The target is a cohesin domain-containing protein from Geobacter pickeringii, and the sequence used here may be just one domain of it. Its binding site spreads over several strands and their adjoining loops, mixing glycines and small hydrophobic residues with polar side chains. The binder is a 69-residue miniprotein. All structures and binding effects described here are computed, and none has been measured.

Target sequence: MLGWAALALGACGGGGGNGTPAAPAQAPPTSQAPSGPAVELAALSGSAYVLAGHALKNVGGMQVDIAYDPAKLANPRVTQGAMVTGGAFVVNTNLAGEVRIALVTSPPLAGDGTLATLSFDQAAGTTGGIMSVAVSVYDQNGAVLPISIIPPTP

Starting binder sequence: MKLEDNVRYLVRFETGGGEKEFIVTADDERDLIFFSVIDEDGNPRRVAAISVETFMDVFNFDKDVERLD

In silico complex, binder last:
């Protein structure tokens, strides 16, 4: 039984753009309350997004691959988030339809915070356009760390 | 471009807090790039890893990476 949605309720504040009741232990498809380490891509407004870390622990390296529909979103702009203070933050947006982010941190990331902000130009008459979010996380020794991924809600 | 296995390279970044430097090494068996910093005793200490594919895709090898060995 590998149905880990690993979604966690944020600390006592629970909720900002995520506004969802407490999640059960199962992998509820609409729950946005992670209880373990997670990375979320949250829609802010229009075509702006926040890549957020939740309950991160021992994260030395992180790779993020965001696929988007280039018919809906264009001209990605990525800004390093405040949580990433002691490391390298590198972005590749050269391939239309893909945003690739790598970060390397010392000391390791721990806790909650903003990893990056993203904005796009939204094609007229369209909404959304994020197609997938993939994240891989490593500790200082190259061990893969378990991580839950919370995609943006429509 | 390809990093040679177990050869040390210097990687530099501009960050919001100034320039950061890491020593990187490739591990071909694990398909990883390891990042190290020099600790307060002067010894390298590993702090991070990412995949070789991601490293090569996002880093400008000719500008961001300098061979030390």
């Amino acid at each position: 039984m590998l149905g880990w949605a690993a979604l966690a309720l944020g600390a006592c504040g629970g909720g900002g753009g995520n506004g969802t009741p407490a999640a059960p232990a199962q992998a509820p498809p609409t729950s946005q309350a992670p209880s373990g380490p997670a990375v979320e891509l949250a829609a802010l407004s229009g075509s702006a997004y926040v890549l957020a870390g939740h309950a991160l622990k021992n994260v030395g390296g992180m790779q993020v691959d965001i696929a988007y529909d280039p018919a809906k979103l264009a001209n990605p702009r990525v800004t390093q988030g405040a949580m990433v203070t002691g490391g390298a933050f590198v972005v590749n947006t050269n391939l239309a339809g893909e945003v690739r982010i790598a970060l390397v941190t010392s000391p390791p990331l721990a806790g909650d915070g903003t990893l990056a902000t993203l904005s796009f130009d939204q094609a007229a008459g369209t909404t959304g356009g994020i197609m997938s979010v993939a994240v891989s996380v490593y500790d200082q020794n190259g061990a893969v760390l378990p991580i839950s991924i919370i995609p943006p809600t429509p | 471009m390809k990093l040679e296995d177990n050869v040390r390279y210097l990687v530099r970044f501009e960050t919001g807090g100034g320039e950061k430097e890491f020593i990187v090494t490739a591990d071909d068996e694990r398909d990883l790039i390891f990042f190290s910093v020099i600790d307060e005793d002067g010894n390298p200490r590993r702090v991070a890893a990412i995949s070789v594919e991601t490293f090569m895709d996002v880093f400008n090898f000719d500008k961001d990476v300098e061979r030390l060995d």

In the starting model, the binder's fourth strand lies against target Gly60, Gly61 and Gln63, and its helix meets target Val90, Asn92 and Arg100. Binder phenylalanines cover target Ala88, Val90 and Val104, while the third strand rests on the target stretch from Tyr138 to Gly142. Each mutant is built from, and compared with, the best design so far, called the reference. At first this is the starting binder.

The first mutation is Ala48 to Val, in the binder's fourth strand, where alanine packs against target Gly60 and Val104. The mutant is a poorer predicted binder. The model cannot place it reliably on the target, so its contacts are unknown, but a branched side chain may be too wide for a spot so near the target backbone.

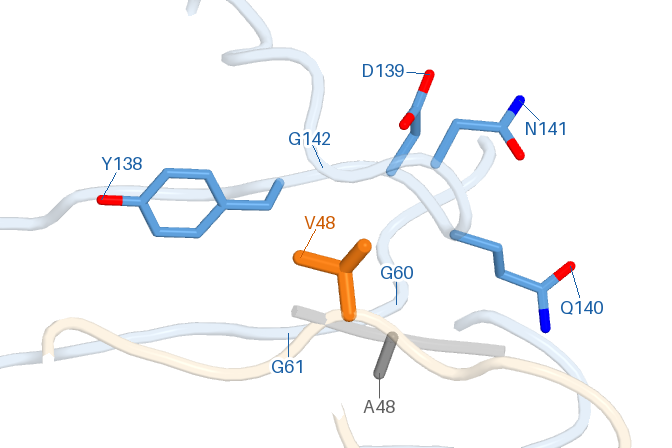
Ala48 to Val near target Gly60, Gly61 and Tyr138 to Gly142, with the old side chain in gray, the new one in orange and target residues in blue. In every panel, a dashed line is a polar contact in that particular model; the text goes by what most predictions agree on, which may be fewer bonds.

The next mutant combines Arg30 to Glu with Val47 to His. The arginine, in a binder loop, hydrogen bonds to the backbone of target Asn141 and Gly142, and the valine, in the fourth strand, touches target Ser106. This pair comes out far behind in the prediction, with no dependable binding arrangement. The charge reversal, the larger ring or both could be responsible.

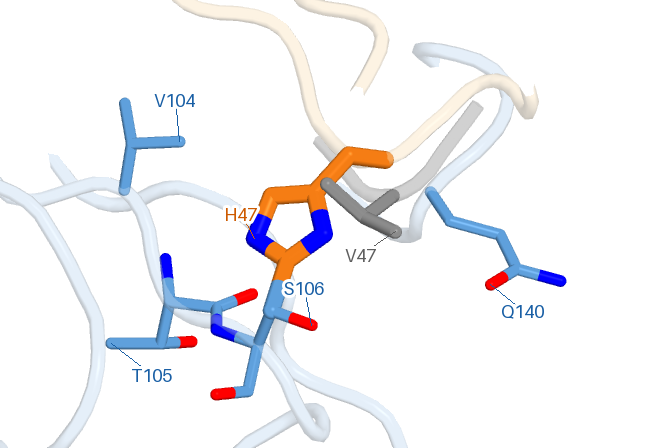
Val47 to His, with target Val104, Thr105, Ser106 and Gln140.

Arg46 to Tyr changes a fourth-strand residue that only grazes target Gln140. The result is a poorer predicted binder. Tyrosine makes the same marginal contact, so the contacts offer no explanation.

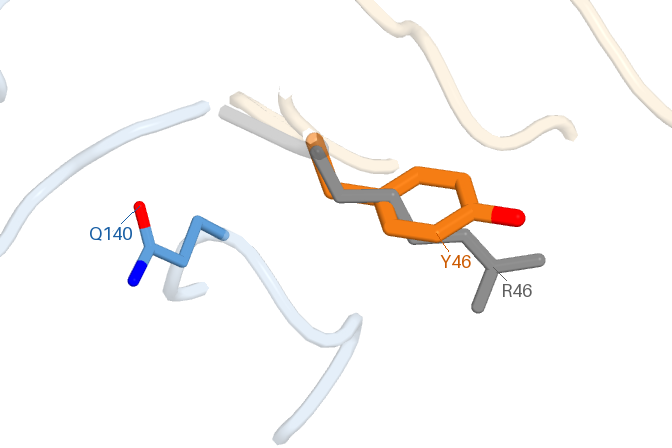
Arg46 to Tyr beside target Gln140.

Further along that strand, Ala49 to Phe replaces a methyl group in faint contact with target Gly61, Tyr138, Asp139 and Gly142. The prediction puts this mutant far behind, and its position on the target is uncertain. Light contact need not mean spare room: the alanine may sit in a space too shallow for a ring.

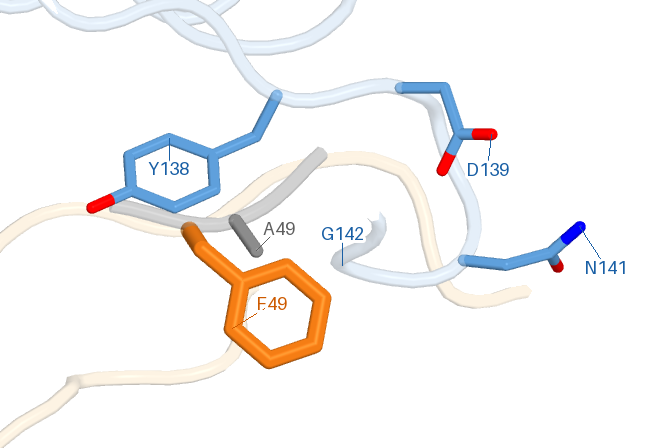
Ala49 to Phe, with target Tyr138, Asp139, Asn141 and Gly142.

Ala48 to Lys returns to the alanine that rests on target Gly60 and Val104. It makes a much poorer predicted binder, for which no trustworthy complex emerges. As with valine, size is a likely problem, and lysine would also bring a charge into a snug, nonpolar contact.

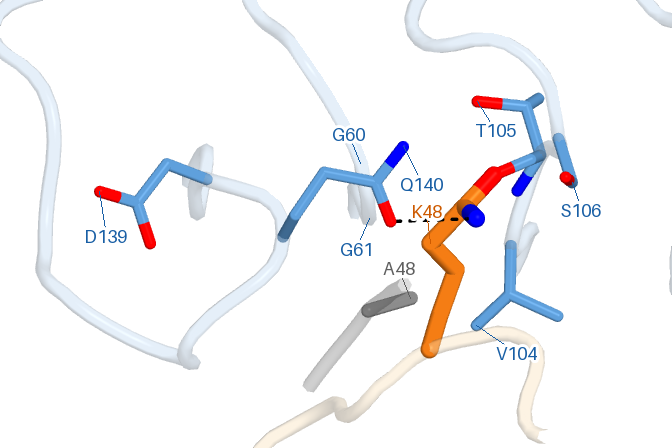
Ala48 to Lys among target Gly60, Gly61, Val104 to Ser106, Asp139 and Gln140.

Arg46 to Lys is paired with Ile50 to Tyr, both in the fourth strand. The arginine brushes target Gln140, and the isoleucine packs on target Gly61 and Gln63. The mutant comes out behind in the prediction. Lysine remains at the fringe, while tyrosine hydrogen bonds to the backbone of target Met62 and Leu103 and packs on Val104 and Tyr138. Binder Val37 and Phe59 gain contacts, but binder Arg30 loses its hydrogen bonds and Leu32 leaves target Tyr138. The ring may be shifting the binder at its neighbours' expense, though the two mutations cannot be judged separately.

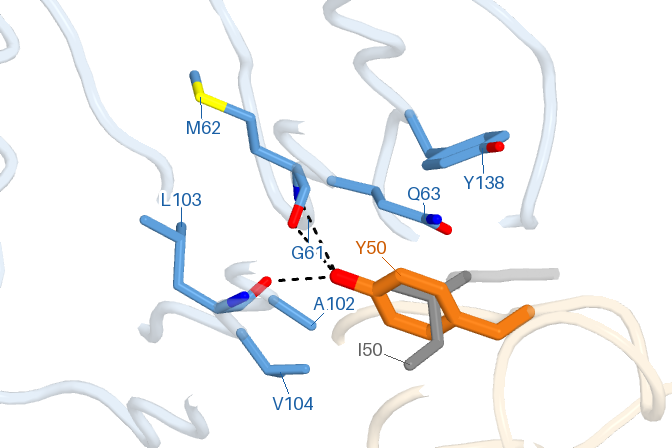
Ile50 to Tyr, with target Gly61 to Gln63, Ala102 to Val104 and Tyr138.

Ala48 to Asn and Ile50 to Val together alter the packing on target Gly60 and Val104 and on target Gly61 and Gln63, respectively. This is a poorer predicted binder, and the model leaves its placement unresolved. Crowding at position 48 would agree with the earlier mutants, but the shorter residue at 50 may also contribute.

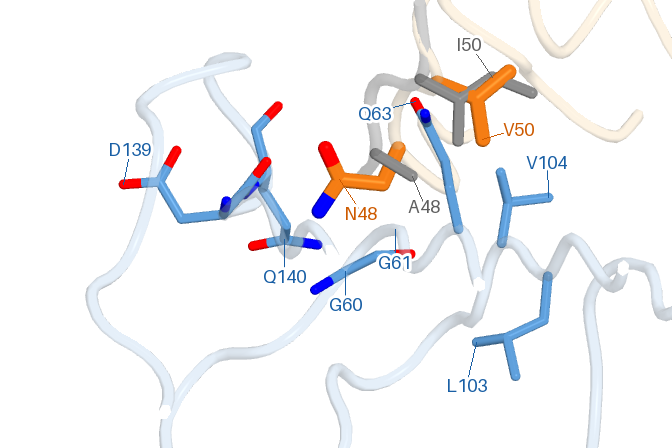
Ala48 to Asn and Ile50 to Val, near target Gly60, Gly61, Gln63 and Val104.

In the binder's second strand, Lys20 to Arg changes a residue that skims target Gly86, Gly87 and Ser106. The mutant comes out level in the prediction, and the reference stays. Arginine forms a hydrogen bond to the backbone of target Gly86, while binder Ile50 loses contact with target Gln63. An exposed hydrogen bond may add little because water can satisfy the same groups.

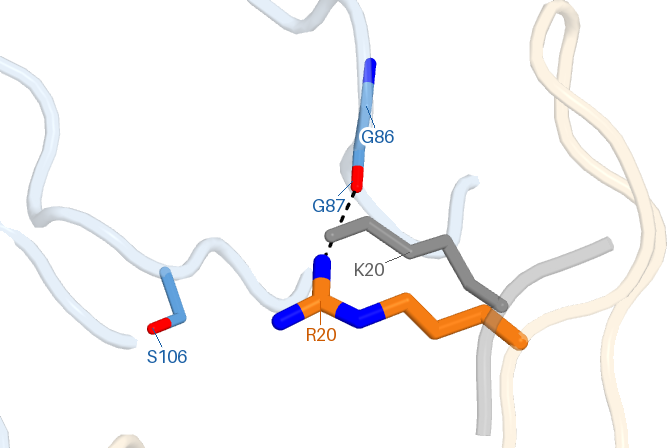
Lys20 to Arg, with target Gly86, Gly87 and Ser106.

Arg30 to Lys swaps the loop residue that hydrogen bonds to the backbone of target Asn141 and Gly142. Predicted binding is essentially unchanged, and the mutation is not kept. Lysine makes no lasting contact with the target, which suggests that those bonds are dispensable, at least while the positive charge remains.

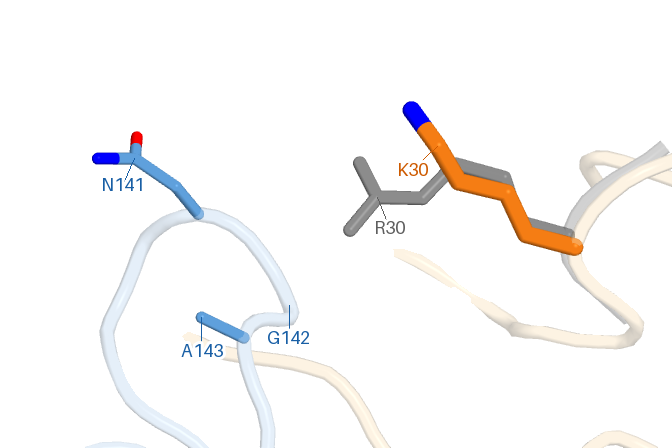
Arg30 to Lys beside target Asn141, Gly142 and Ala143.

Phe34 to Ala removes a third-strand ring that lies on target Asn141 and Gly142. The mutant falls behind in the prediction and has no well-defined position on the target. Glycine leaves its backbone open to a flat ring, and a methyl group probably cannot cover the same surface.

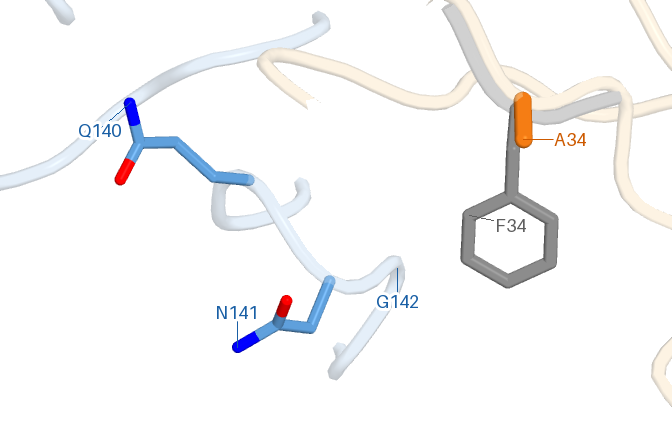
Phe34 to Ala, with target Gln140, Asn141 and Gly142.

Lys20 to Phe revisits the lysine at the edge of target Gly86, Gly87 and Ser106. This mutant is a better predicted binder and becomes the reference. The ring packs across target Gly86, Gly87 and Ala88. Elsewhere, binder Thr15 reaches target Val90 and binder Arg46 settles on target Gln140, while binder Ile50 leaves target Gln63. These small target residues likely offer a flat patch, where burying a ring is worth more than arginine's hydrogen bond.

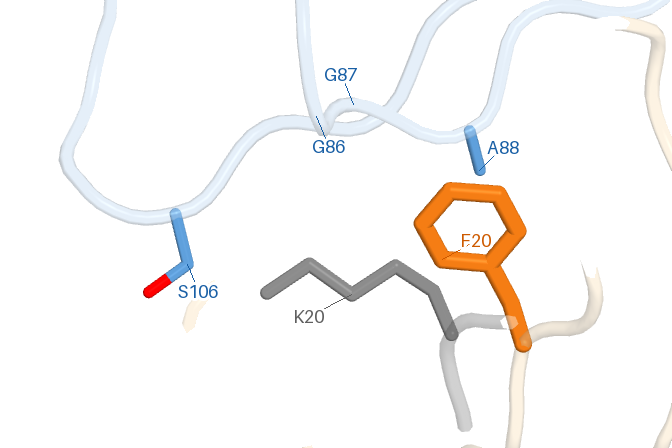
Lys20 to Phe, with target Gly86, Gly87, Ala88 and Ser106.

Ile50 to Leu is then combined with Asp57 to Val. The isoleucine now packs on target Gly61. The aspartate, in the binder's helix, hydrogen bonds to target Asn92 through both backbone and side chain, and packs against target Arg100 in a salt bridge. The pair comes out ahead in the prediction, and both mutations enter the reference. Leucine touches target Gly61, Met62 and Val104, valine retains just the backbone bond to Asn92, and binder Thr15 slips off target Val90. Leucine branches farther from the backbone and may fit better, and the salt bridge may have been worth little, but neither mutation can take the credit alone.

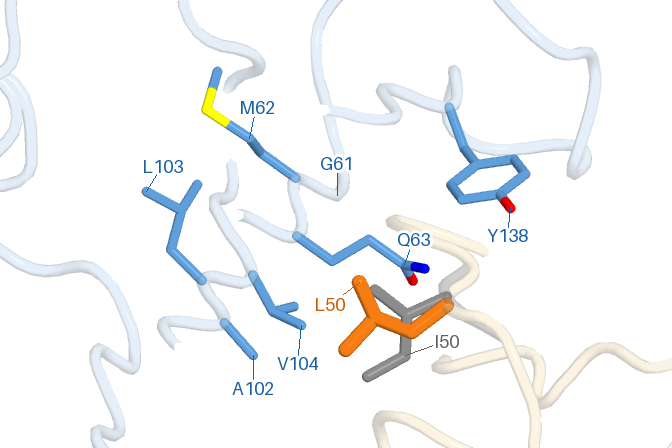
Ile50 to Leu, with target Gly61 to Gln63, Ala102 to Val104 and Tyr138.

Ile23 to Val shortens a second-strand residue that has no regular contact with the target. It yields a poorer predicted binder. Valine also stays clear of the target. Binder Leu50 trades target Met62 for Ala102 and binder Val57 packs on target Asn92, while binder Arg45 and Val58 let go of target Ser106 and Val91, respectively. These scattered shifts give no clear cause.

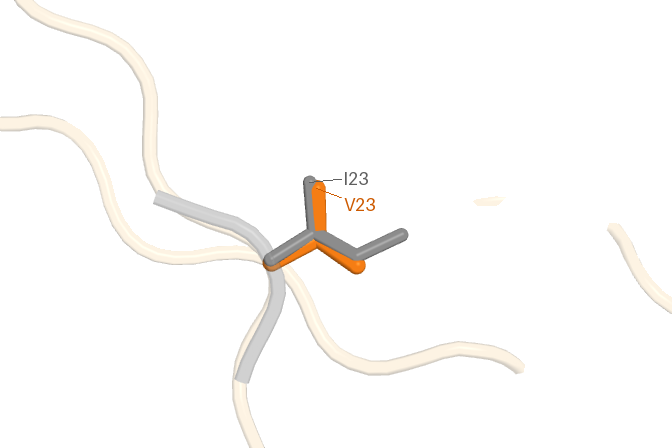
Ile23 to Val, with the old binder laid onto the new pose and no target residue near enough to draw.

In the helix, Thr54 to Gln replaces a residue that packs on target Gln63 and hydrogen bonds to both it and target Arg100. The mutant comes out behind in the prediction. Glutamine keeps the packing and the bond to Arg100, but exchanges the Gln63 bond for one to the backbone of target Ile101. Binder Val57 gains target Asn92, and binder Leu50 loses target Met62. The compact threonine probably bridges its partners at less cost than a long, flexible side chain.

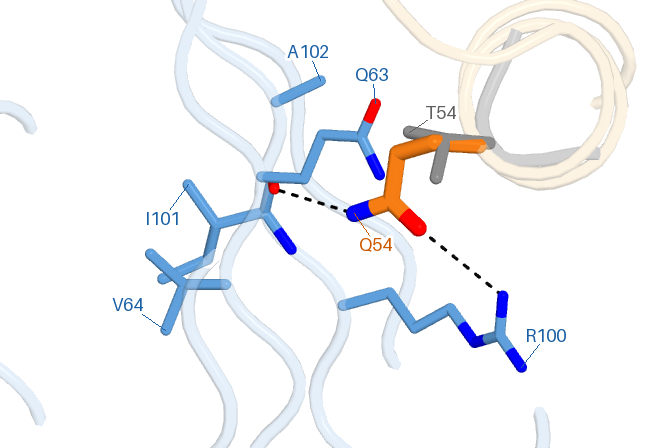
Thr54 to Gln, with target Gln63, Val64, Arg100, Ile101 and Ala102.

Arg30 to Leu puts a hydrophobic residue in place of the arginine bonded to the backbone of target Asn141 and Gly142. This is a poorer predicted binder. Leucine holds no stable contact, but neither did the tolerated lysine, so the difference may lie in the lost charge or in exposing a greasy side chain.

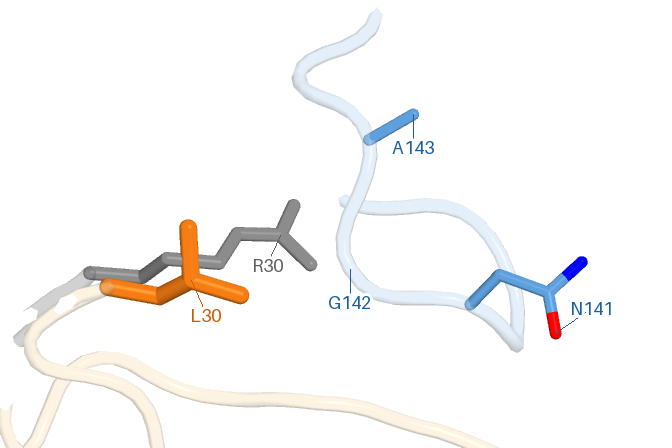
Arg30 to Leu beside target Asn141, Gly142 and Ala143.

Gly18 to Ile adds a side chain at a second-strand position with no consistent target contact. The mutant comes out ahead in the prediction and takes over as the reference. Isoleucine packs on target Gly86, extending the cover that binder Phe20 gives this patch, and its branched shape may also steady the strand. The shifts elsewhere match those seen with Ile23 to Val, so they are unlikely to explain the gain.

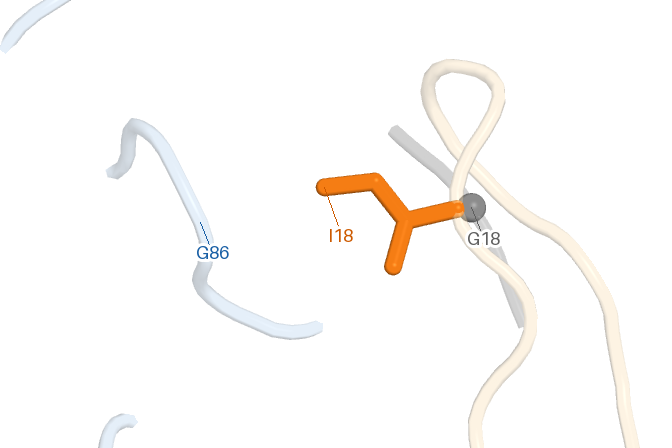
Gly18 to Ile beside target Gly86.

Asp62 to Gln removes a charge from a binder loop residue that sits away from the interface. The prediction is about even, so the reference is retained. Glutamine does not engage the target either. Binder Leu50, Val58 and Phe59 gain contacts while Leu50 and Val57 lose others, apparently to no net effect.

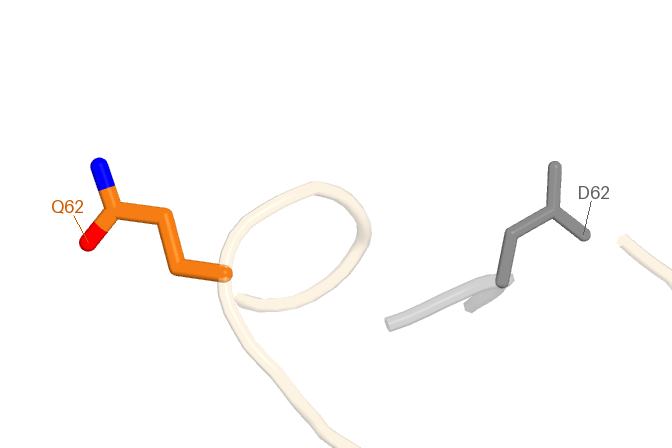
Asp62 to Gln, with the old binder laid onto the new pose and no target residue within drawing range.

Arg30 to Gln is paired with Phe59 to Val, changing the arginine bonded to target Asn141 and Gly142 and a loop phenylalanine that packs on target Val90. The mutant is a poorer predicted binder. Neither new residue keeps hold of the target, and binder Ile18, Phe34 and Arg46 lose contact with target Gly86, Gly142 and Gln140, respectively. Removing the charge, the ring or both could account for this.

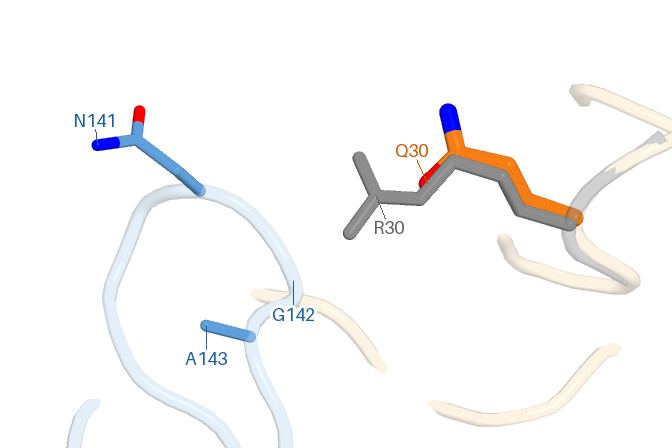
Arg30 to Gln beside target Asn141, Gly142 and Ala143.

The best design overall carries Gly18 to Ile, Lys20 to Phe, Ile50 to Leu and Asp57 to Val. It is a far better predicted binder than the starting design, and its interface is modelled with confidence.

Final binder sequence: MKLEDNVRYLVRFETGGIEFEFIVTADDERDLIFFSVIDEDGNPRRVAALSVETFMVVFNFDKDVERLD

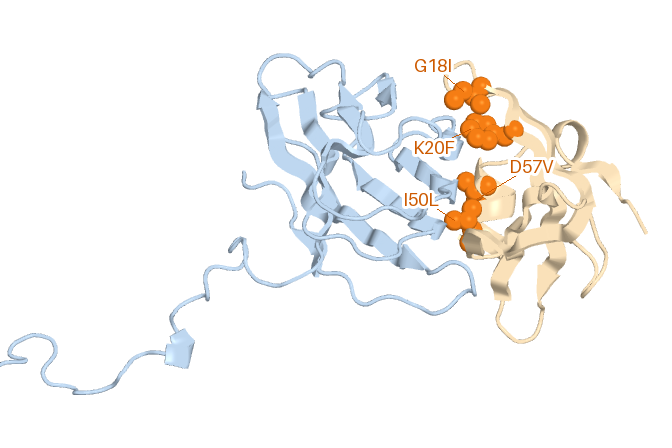
The whole final complex, with the target in pale blue, the binder in pale orange and the side chains that differ from the start as orange spheres.

Against this target, the predictions favor nonpolar cover over exposed backbone. Binder Ile18 and Phe20 suit the patch from target Gly86 to Ala88, and Phe34 suits target Asn141 and Gly142. Binder Phe13, Phe22, Phe35, Val58 and Phe59 complete the packing over target Ala88, Val90, Ala102 and Val104, though none was tested alone. In the fourth strand, the predictions favor alanine at 48 and 49, followed by leucine at 50, which is supported only together with valine at 57.

The favored polar residues are a compact threonine at binder position 54, bridging target Gln63 and Arg100, and a positive side chain at 30. The final model also keeps binder Ser51 bonded to target Gln63 and binder Glu53 paired with target Arg100, both untested. The changes to avoid are enlarging positions 48 or 49, stripping the ring from 34, lengthening 54 to glutamine and removing the charge at 30. Even residues with little or no target contact, such as binder Arg46 and Ile23, can cost predicted binding when replaced, and a new hydrogen bond alone is no assurance of a better design.